Designing a nanobody against a restriction endonuclease subunit S

The target is restriction endonuclease subunit S from Bacillota, possibly a single domain of it: MKLTWEQRKLGDVLEEFSNKSTVEDEYTVLSSTNTGMEFRDGRVSGTSNLGYKIIEIDDLVLSPQNLWLGNININNLEKGLVSPSYKTFKLRNIDKEFFRPQLRTKKMLELYKQASVQGASVVRRNLDMDLFEQIELNIPMIEEQAKIGEYFLRLFQVLCKHKKLI

The starting binder is a nanobody, numbered sequentially like the target: EVQLVESGGGLVQAGGSLRLSCAASGSSIEDYIVGWYRQAPGKQRVVVASINPQGKIYYSNSVKGRFTISRDNAKNTVYLQMNSLKPEDTAVYYCWLGNAFGVSYWGQGTQVTVSS

The two are predicted to dock like this:
Amino acid sequence: MKLTWEQRKLGDVLEEFSNKSTVEDEYTVLSSTNTGMEFRDGRVSGTSNLGYKIIEIDDLVLSPQNLWLGNININNLEKGLVSPSYKTFKLRNIDKEFFRPQLRTKKMLELYKQASVQGASVVRRNLDMDLFEQIELNIPMIEEQAKIGEYFLRLFQVLCKHKKLI
Amino acid sequence: EVQLVESGGGLVQAGGSLRLSCAASGSSIEDYIVGWYRQAPGKQRVVVASINPQGKIYYSNSVKGRFTISRDNAKNTVYLQMNSLKPEDTAVYYCWLGNAFGVSYWGQGTQVTVSS
């Protein structure tokens, strides 16, 4: 029997966690942006990173204030620290390479915007976690997810290779 | 197949210098975050220096002022000039290419050993 794509909620594939560091400068500080994960330069004198969240490679990081602008990434840099202002999640029962290209599609950005509320006196939106967790994805079985993920990675590799012709 | 080949590692006295090279083949480096990572025994692999596609450079605090990352897009090669080396710099150094689409390539690593 061939398995079909099923709708699943983000709350079913993301498990929120908060693993706070108790050691100053325990790991490299990272930032999530709307274009990817970055190494954070800019040690500010007198600033502490105690209580920053420890994340691993393949953990998902998002900014609740900036999610609707696309500030959501799966960490591909290194085990590191992120500001407590981010929300951090483990992926569960979803292939990271299948999921990564879908994080910032037009459809997903609109859904994040609908799950975010604007304060009366501010221009920025704040994520409603209950609405976020109810967002639905159309997901095949994990083995097919892996094949689709490999296809996307191969496609990006081919596009980069073509820049070297001639 | 993208391949990264590091060279330039070795044994050096404290205070000495080494220059690492990473020659890439099979893809252009200019569209990647390119970086040098190192792994000391028993520790995680961590970034030492990187350049993103827009030319923004990052250095870890432990090497800032002593190490210089550079790239030569025409030669498809990334460099790490390591000056004022300390025993704490002893590690396997890895070249890495990556991007926000999940593409990631590692070199085989080159050993740098700094004797006191």

All structures and binding changes here are computed predictions rather than measurements.

How does S50W+A100Y alter the interaction between binder and target?

Prediction: It is greatly diminished. Originally, binder Ser50 in CDR2 rests against target Phe39, and Ala100 in CDR3 grazes target Thr35. The mutant has no reliable pose, perhaps because one or both large rings lack room.

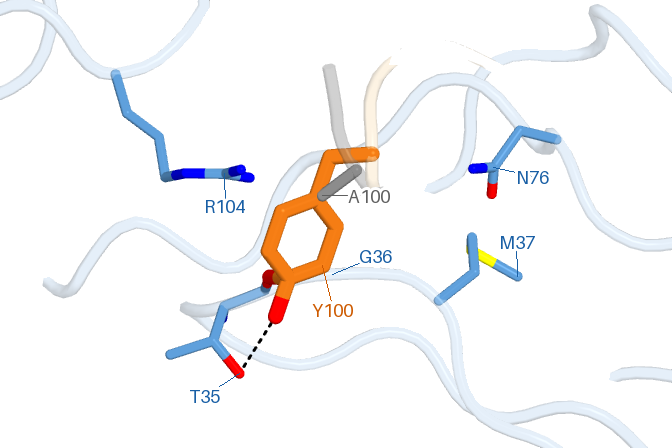
A100Y near target Thr35, Gly36 and Arg104, with the old side chain gray, the new one orange and target residues blue. Here and below, any dashes link polar atoms that lie close in one sampled model; the discussion ignores those that don't recur across predictions.

If you tried K56G+N99D, what would you anticipate for binding?

Prediction: A steep decline. Binder Lys56 forms a salt bridge with target Glu38, while binder Asn99 hydrogen-bonds through its backbone to target Asn76. The edits remove a positive charge and add a negative one, but without a dependable pose neither can be singled out.

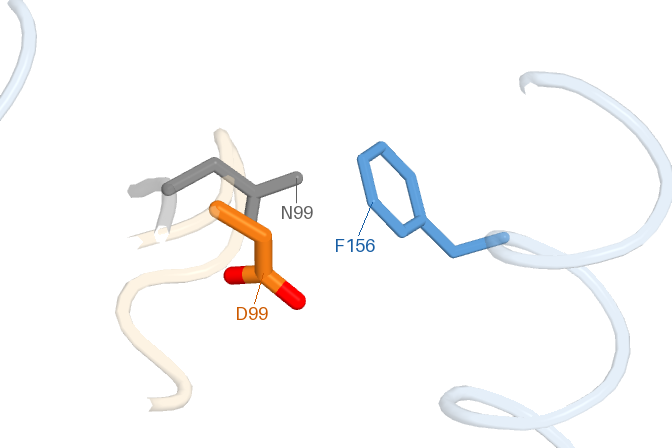
N99D near target Phe156.

Does binding get worse or better with Y58I+F101W?

Prediction: Much worse, most likely. Binder Tyr58 lies against target Phe39, Arg40 and Asp41, and binder Phe101 against target Phe156. Removing one ring and enlarging the other leaves no convincing placement.

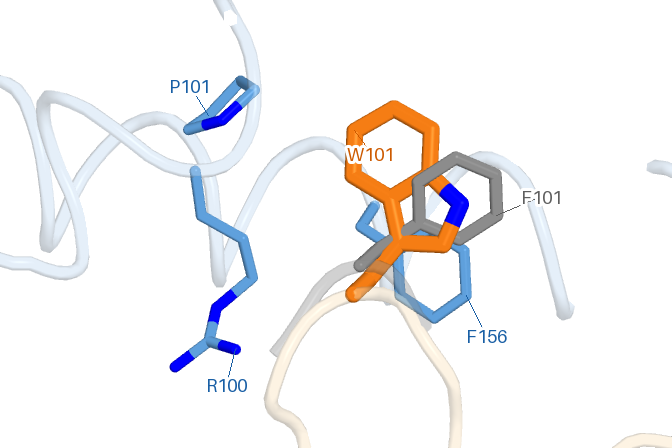
F101W near target Arg100, Pro101 and Phe156.

What does A100Q+G102Y+V103W+Y105L in CDR3 do to the interaction?

Prediction: It weakens it sharply. The new Tyr102 and Trp103 reach target Leu153, and Gln100 meets target Thr35. However, binder positions 103 and 105 lose target Gln157, and framework Gln44 loses target Tyr27 and Lys79. The bulkier loop may shift the whole binder.

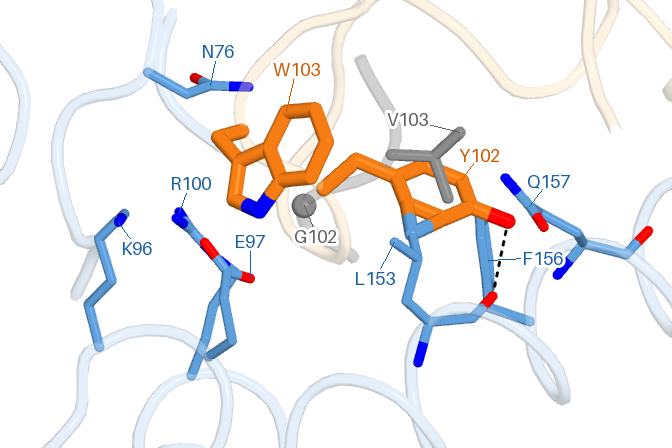
G102Y and V103W near target Asn76, Leu153 and Gln157.

What would you expect from S28I+A100S+V103I+S104N?

Prediction: A decline in binding. Binder Ser100 gains a hydrogen bond to the backbone of target Thr35, and binder Ile103 adds contact with target Phe156, but framework Gln44 loses target Lys79. These mixed changes do not clearly explain the result.

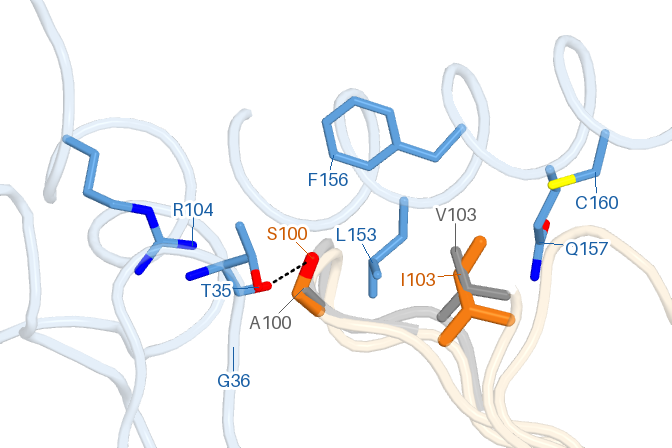
V103I and A100S near target Thr35, Phe156 and Gln157.

Is binding better or worse with F101D alone?

Prediction: Far worse, most likely, with no trustworthy pose. Binder Phe101 sits against Phe156 on a target helix. Aspartate replaces that greasy ring with a charge that is costly to bury, suggesting that this site favors an uncharged aromatic.

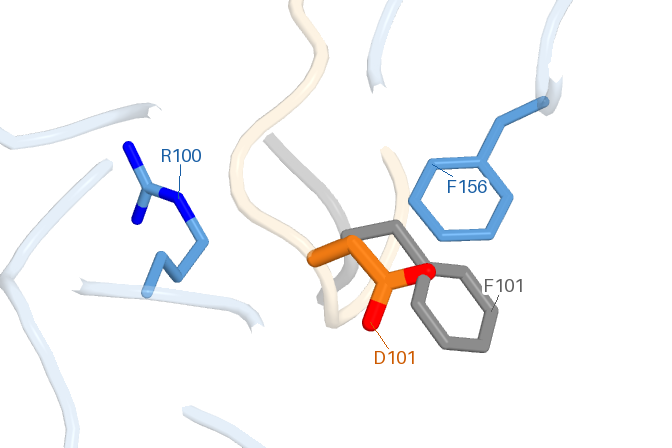
F101D, overlaid on the earlier design's pose, near target Arg100 and Phe156.

How does Y58H in CDR2 alter the interaction?

Prediction: It is enhanced. The binder's smaller ring keeps target Phe39 but gives up Arg40 and Asp41. Histidine may fit this partly polar spot better, though the contacts alone do not account for the gain. This mutant becomes the best design so far.

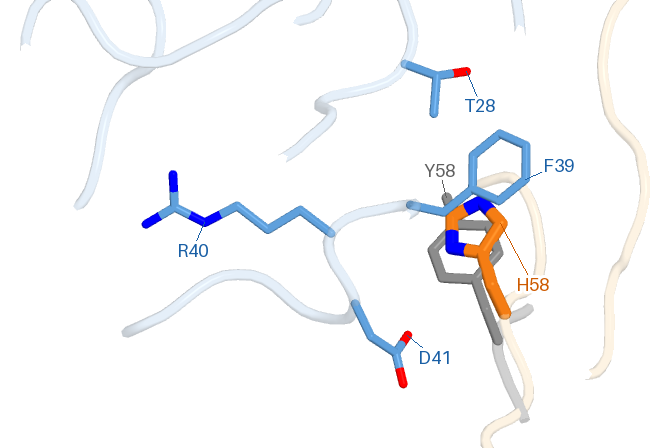
Y58H near target Phe39, Arg40 and Asp41.

If you added A100S, what would you anticipate?

Prediction: Essentially no change in binding. Binder Ala100 only brushes the target, whereas serine hydrogen-bonds to the backbone of target Thr35. That bond may merely replace one to water, and the edit is left out.

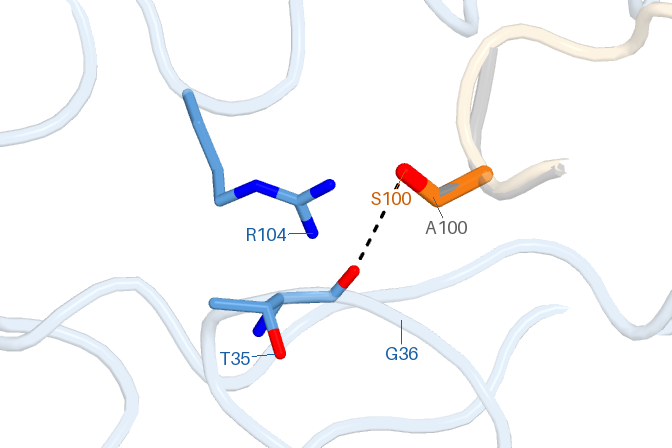
A100S near target Thr35, Gly36 and Arg104.

Does binding get worse or better with S28I+K56R?

Prediction: Most likely neither. In CDR1, Ile28 touches target Lys164 as serine did. Binder Arg56 loses lysine's salt bridge to target Glu38, hinting that this pairing is dispensable here. Neither edit is kept.

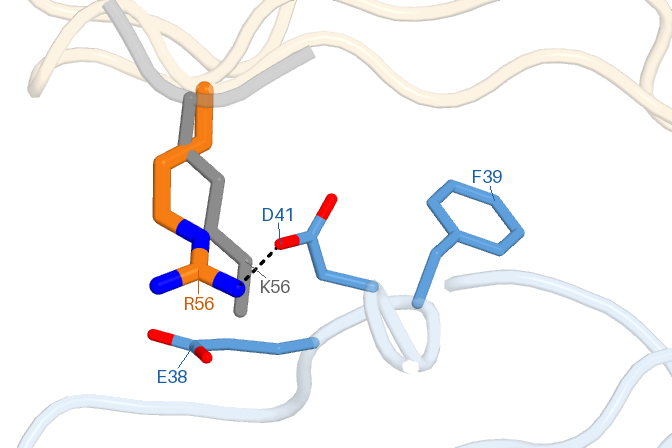
K56R near target Glu38, Phe39 and Asp41.

How does S27Q in CDR1 affect the interaction?

Prediction: It leaves it about the same. The longer glutamine hydrogen-bonds to the backbone of target Gln157 and leans on target Lys161, where serine made only glancing contact. Meanwhile binder Lys56 loses its salt bridge. The binder keeps Ser27.

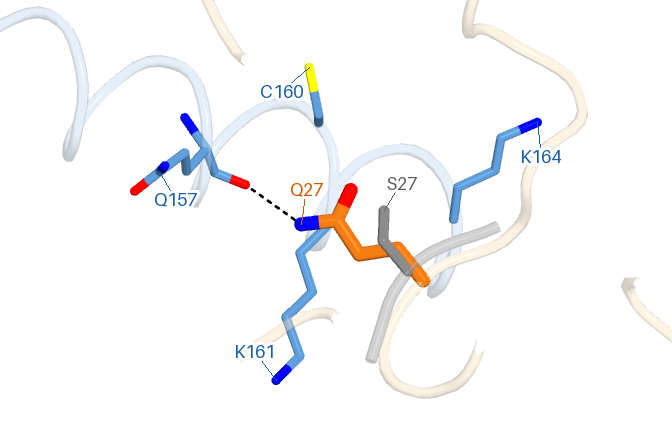
S27Q near target Gln157, Cys160 and Lys161.

What outcome would you expect from I33Q+K56R+A100S+S104N?

Prediction: An improvement in binding. In CDR1, Gln33 hydrogen-bonds to the backbone of target Met37, which isoleucine only grazed. Binder Asn104 bonds to target Asn76, where serine had no lasting contact. Binder Arg56 keeps the bridge to target Glu38, and binder Ser100 contacts target Thr35 and Arg104.

The new polar pairings plausibly outweigh the bonds lost from binder Asn99 and Tyr105, though no single edit can take the credit. All four join the best design so far.

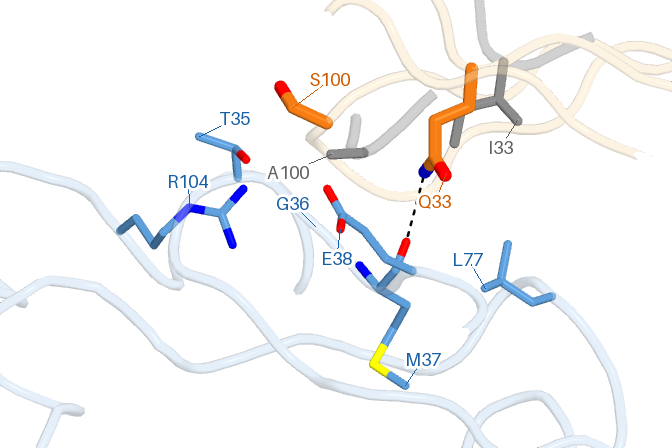
A100S and I33Q near target Thr35, Met37 and Arg104.

Is binding better or worse with Y59K in CDR2?

Prediction: Most likely neither. Tyrosine and lysine both just skim target Asp41, so the added positive charge finds no steady partner. The edit is dropped.

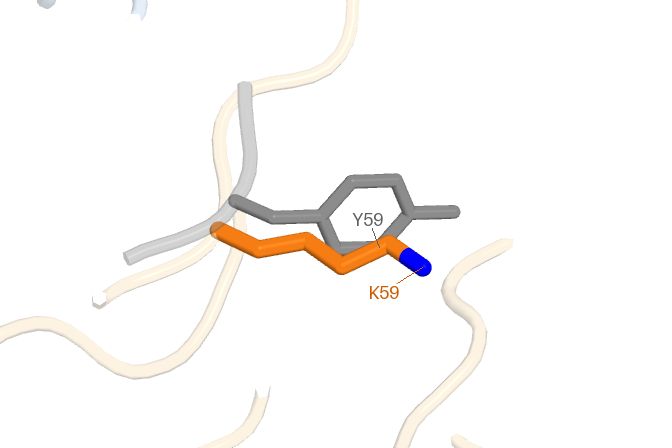
Y59K, with no target residue close enough to draw.

How does G26F+P53T alter the interaction?

Prediction: It is enhanced. Binder Gly26 hardly reached the target, but phenylalanine settles against target Cys160, and neighboring binder Ser27 gains a backbone-to-backbone hydrogen bond there. In CDR2, position 53 has no steady contact before or after, yet adjacent Asn52 now bonds to target Glu38. Either edit could contribute, and both enter the best design so far.

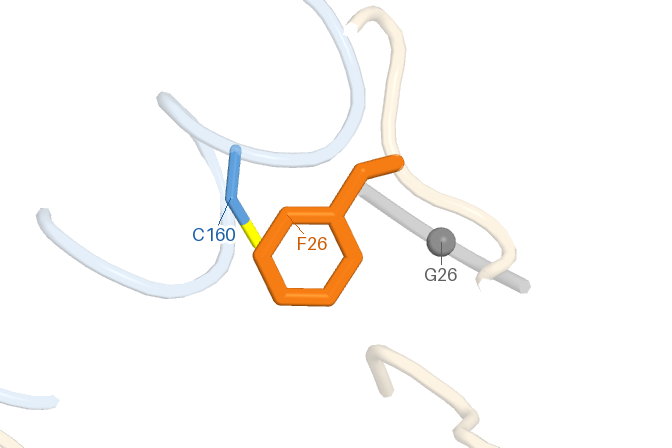
G26F beside target Cys160.

If you tried Q33H+H58R+Y59R+G102M, what would you anticipate?

Prediction: A large decline in binding, with no credible pose. Binder His58 by now hydrogen-bonds to target Arg40 and Asp41, and the backbone of binder Gly102 to target Asn76 and Arg100. Longer side chains may crowd these sites, and histidine may miss binder Gln33's bond to target Met37.

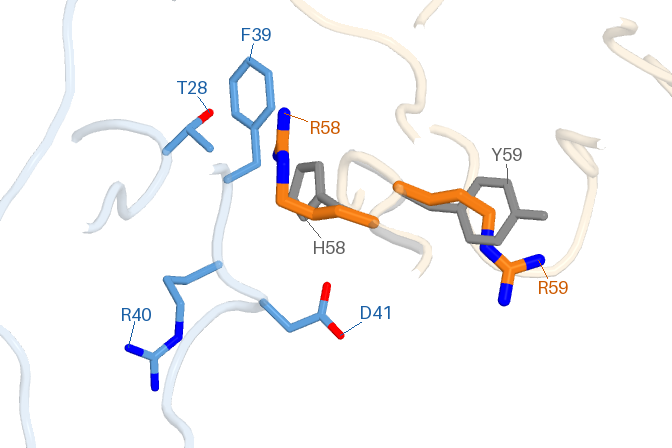
H58R and Y59R, overlaid on the earlier design's pose, near target Phe39, Arg40 and Asp41.

Does binding get worse or better with Y59W+F101Y?

Prediction: Most likely neither. Binder Trp59 still only brushes target Asp41. Binder Tyr101 keeps phenylalanine's contacts with target Arg100, Pro101 and Phe156, so this site appears to tolerate a hydroxyl on the ring. Neither edit is adopted.

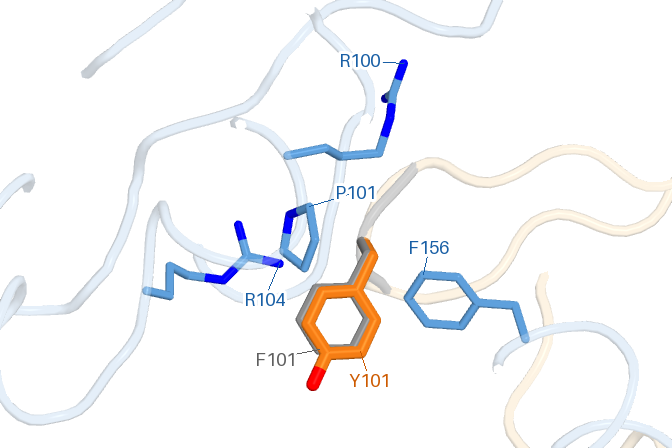
F101Y near target Arg100, Pro101 and Phe156.

What does the reversal Q33I do to the interaction?

Prediction: It greatly diminishes it. Isoleucine cannot make glutamine's hydrogen bond to the backbone of target Met37. Binder Phe26 and Ser27 also lose target Cys160, despite new bonds from CDR3. This isolates binder Gln33 as important here, perhaps for seating the whole nanobody.

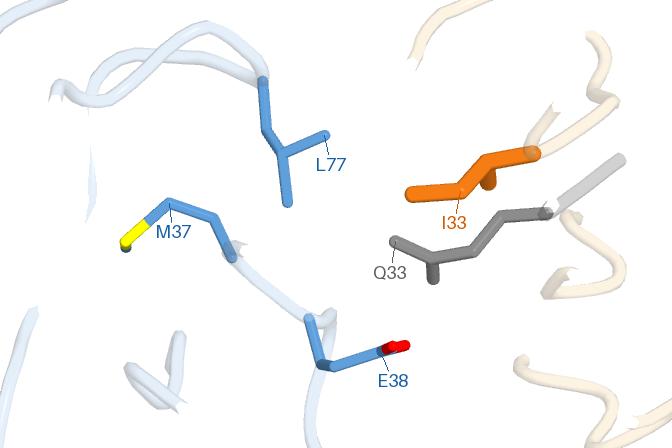
Q33I near target Met37, Glu38 and Leu77.

What would you expect from D31Y+Y105E?

Prediction: A steep decline in binding. In CDR1, Tyr31 gains firmer contact with target Lys163. Binder Glu105 hydrogen-bonds to target Gln157 but loses tyrosine's packing on Gln157 and Cys160 and its bond to the Phe156 backbone. Binder Phe26 and Ser27 also leave Cys160, suggesting a looser grip on this helix.

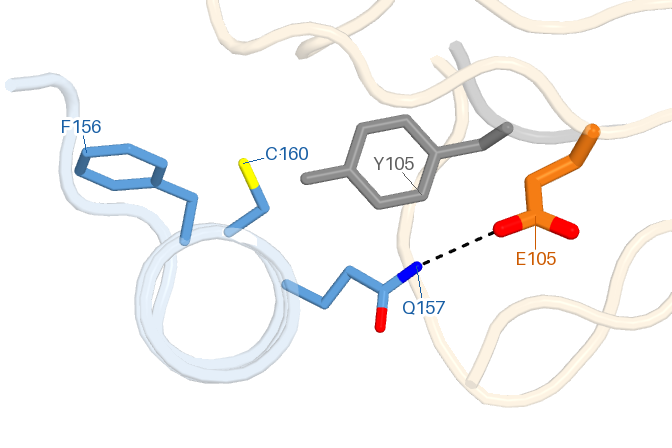
Y105E near target Phe156, Gln157 and Cys160.

Is binding better or worse with S50Y+H58N+G102S+Y105D?

Prediction: Much worse, most likely, and no reliable pose emerges. The edits enlarge binder Ser50 beside target Phe39, add a side chain at binder Gly102, and remove the binder's His58 and Tyr105 rings. Crowding and lost packing are both plausible, but cannot be separated.

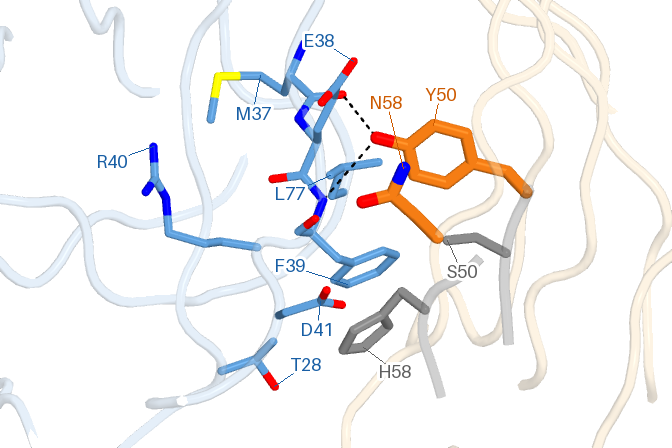
H58N and S50Y near target Phe39, Arg40 and Asp41.

The best design overall carries G26F+I33Q+P53T+K56R+Y58H+A100S+S104N and is predicted to bind far better than the start: EVQLVESGGGLVQAGGSLRLSCAASFSSIEDYQVGWYRQAPGKQRVVVASINTQGRIHYSNSVKGRFTISRDNAKNTVYLQMNSLKPEDTAVYYCWLGNSFGVNYWGQGTQVTVSS

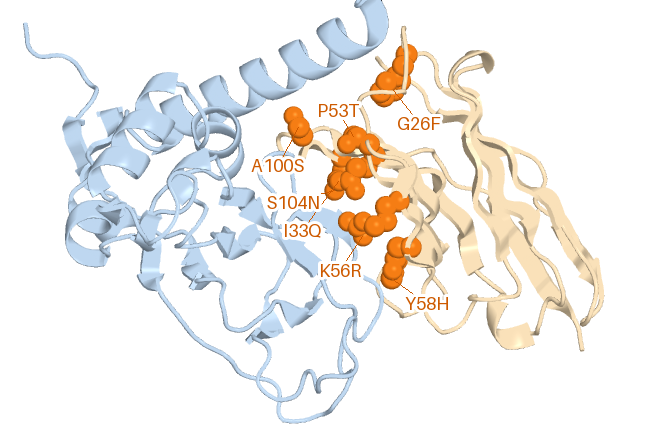
The final complex, with the target pale blue, the binder pale orange and side chains that differ from the start as orange spheres.

So what does this target want? The predictions favor a binder that surrounds target Phe39 and Leu77 with Tyr37, Val47, a small Ser50, His58 and Trp96. They favor polar partners nearby: binder Gln33 for the target's Met37 backbone, binder Asn52 and Arg56 for target Glu38, and binder Asn104 and the Gly102 backbone for target Asn76. Along the target helix bearing Phe156 and Cys160, they favor aromatic rings at binder positions 26, 101 and 105. Binder position 59 appears tolerant.

The predictions argue most directly against aspartate at binder position 101 and a return to isoleucine at 33. Bulky residues at 50, 100 or 102 and acids at 105 also look risky, although those were tried only alongside other edits.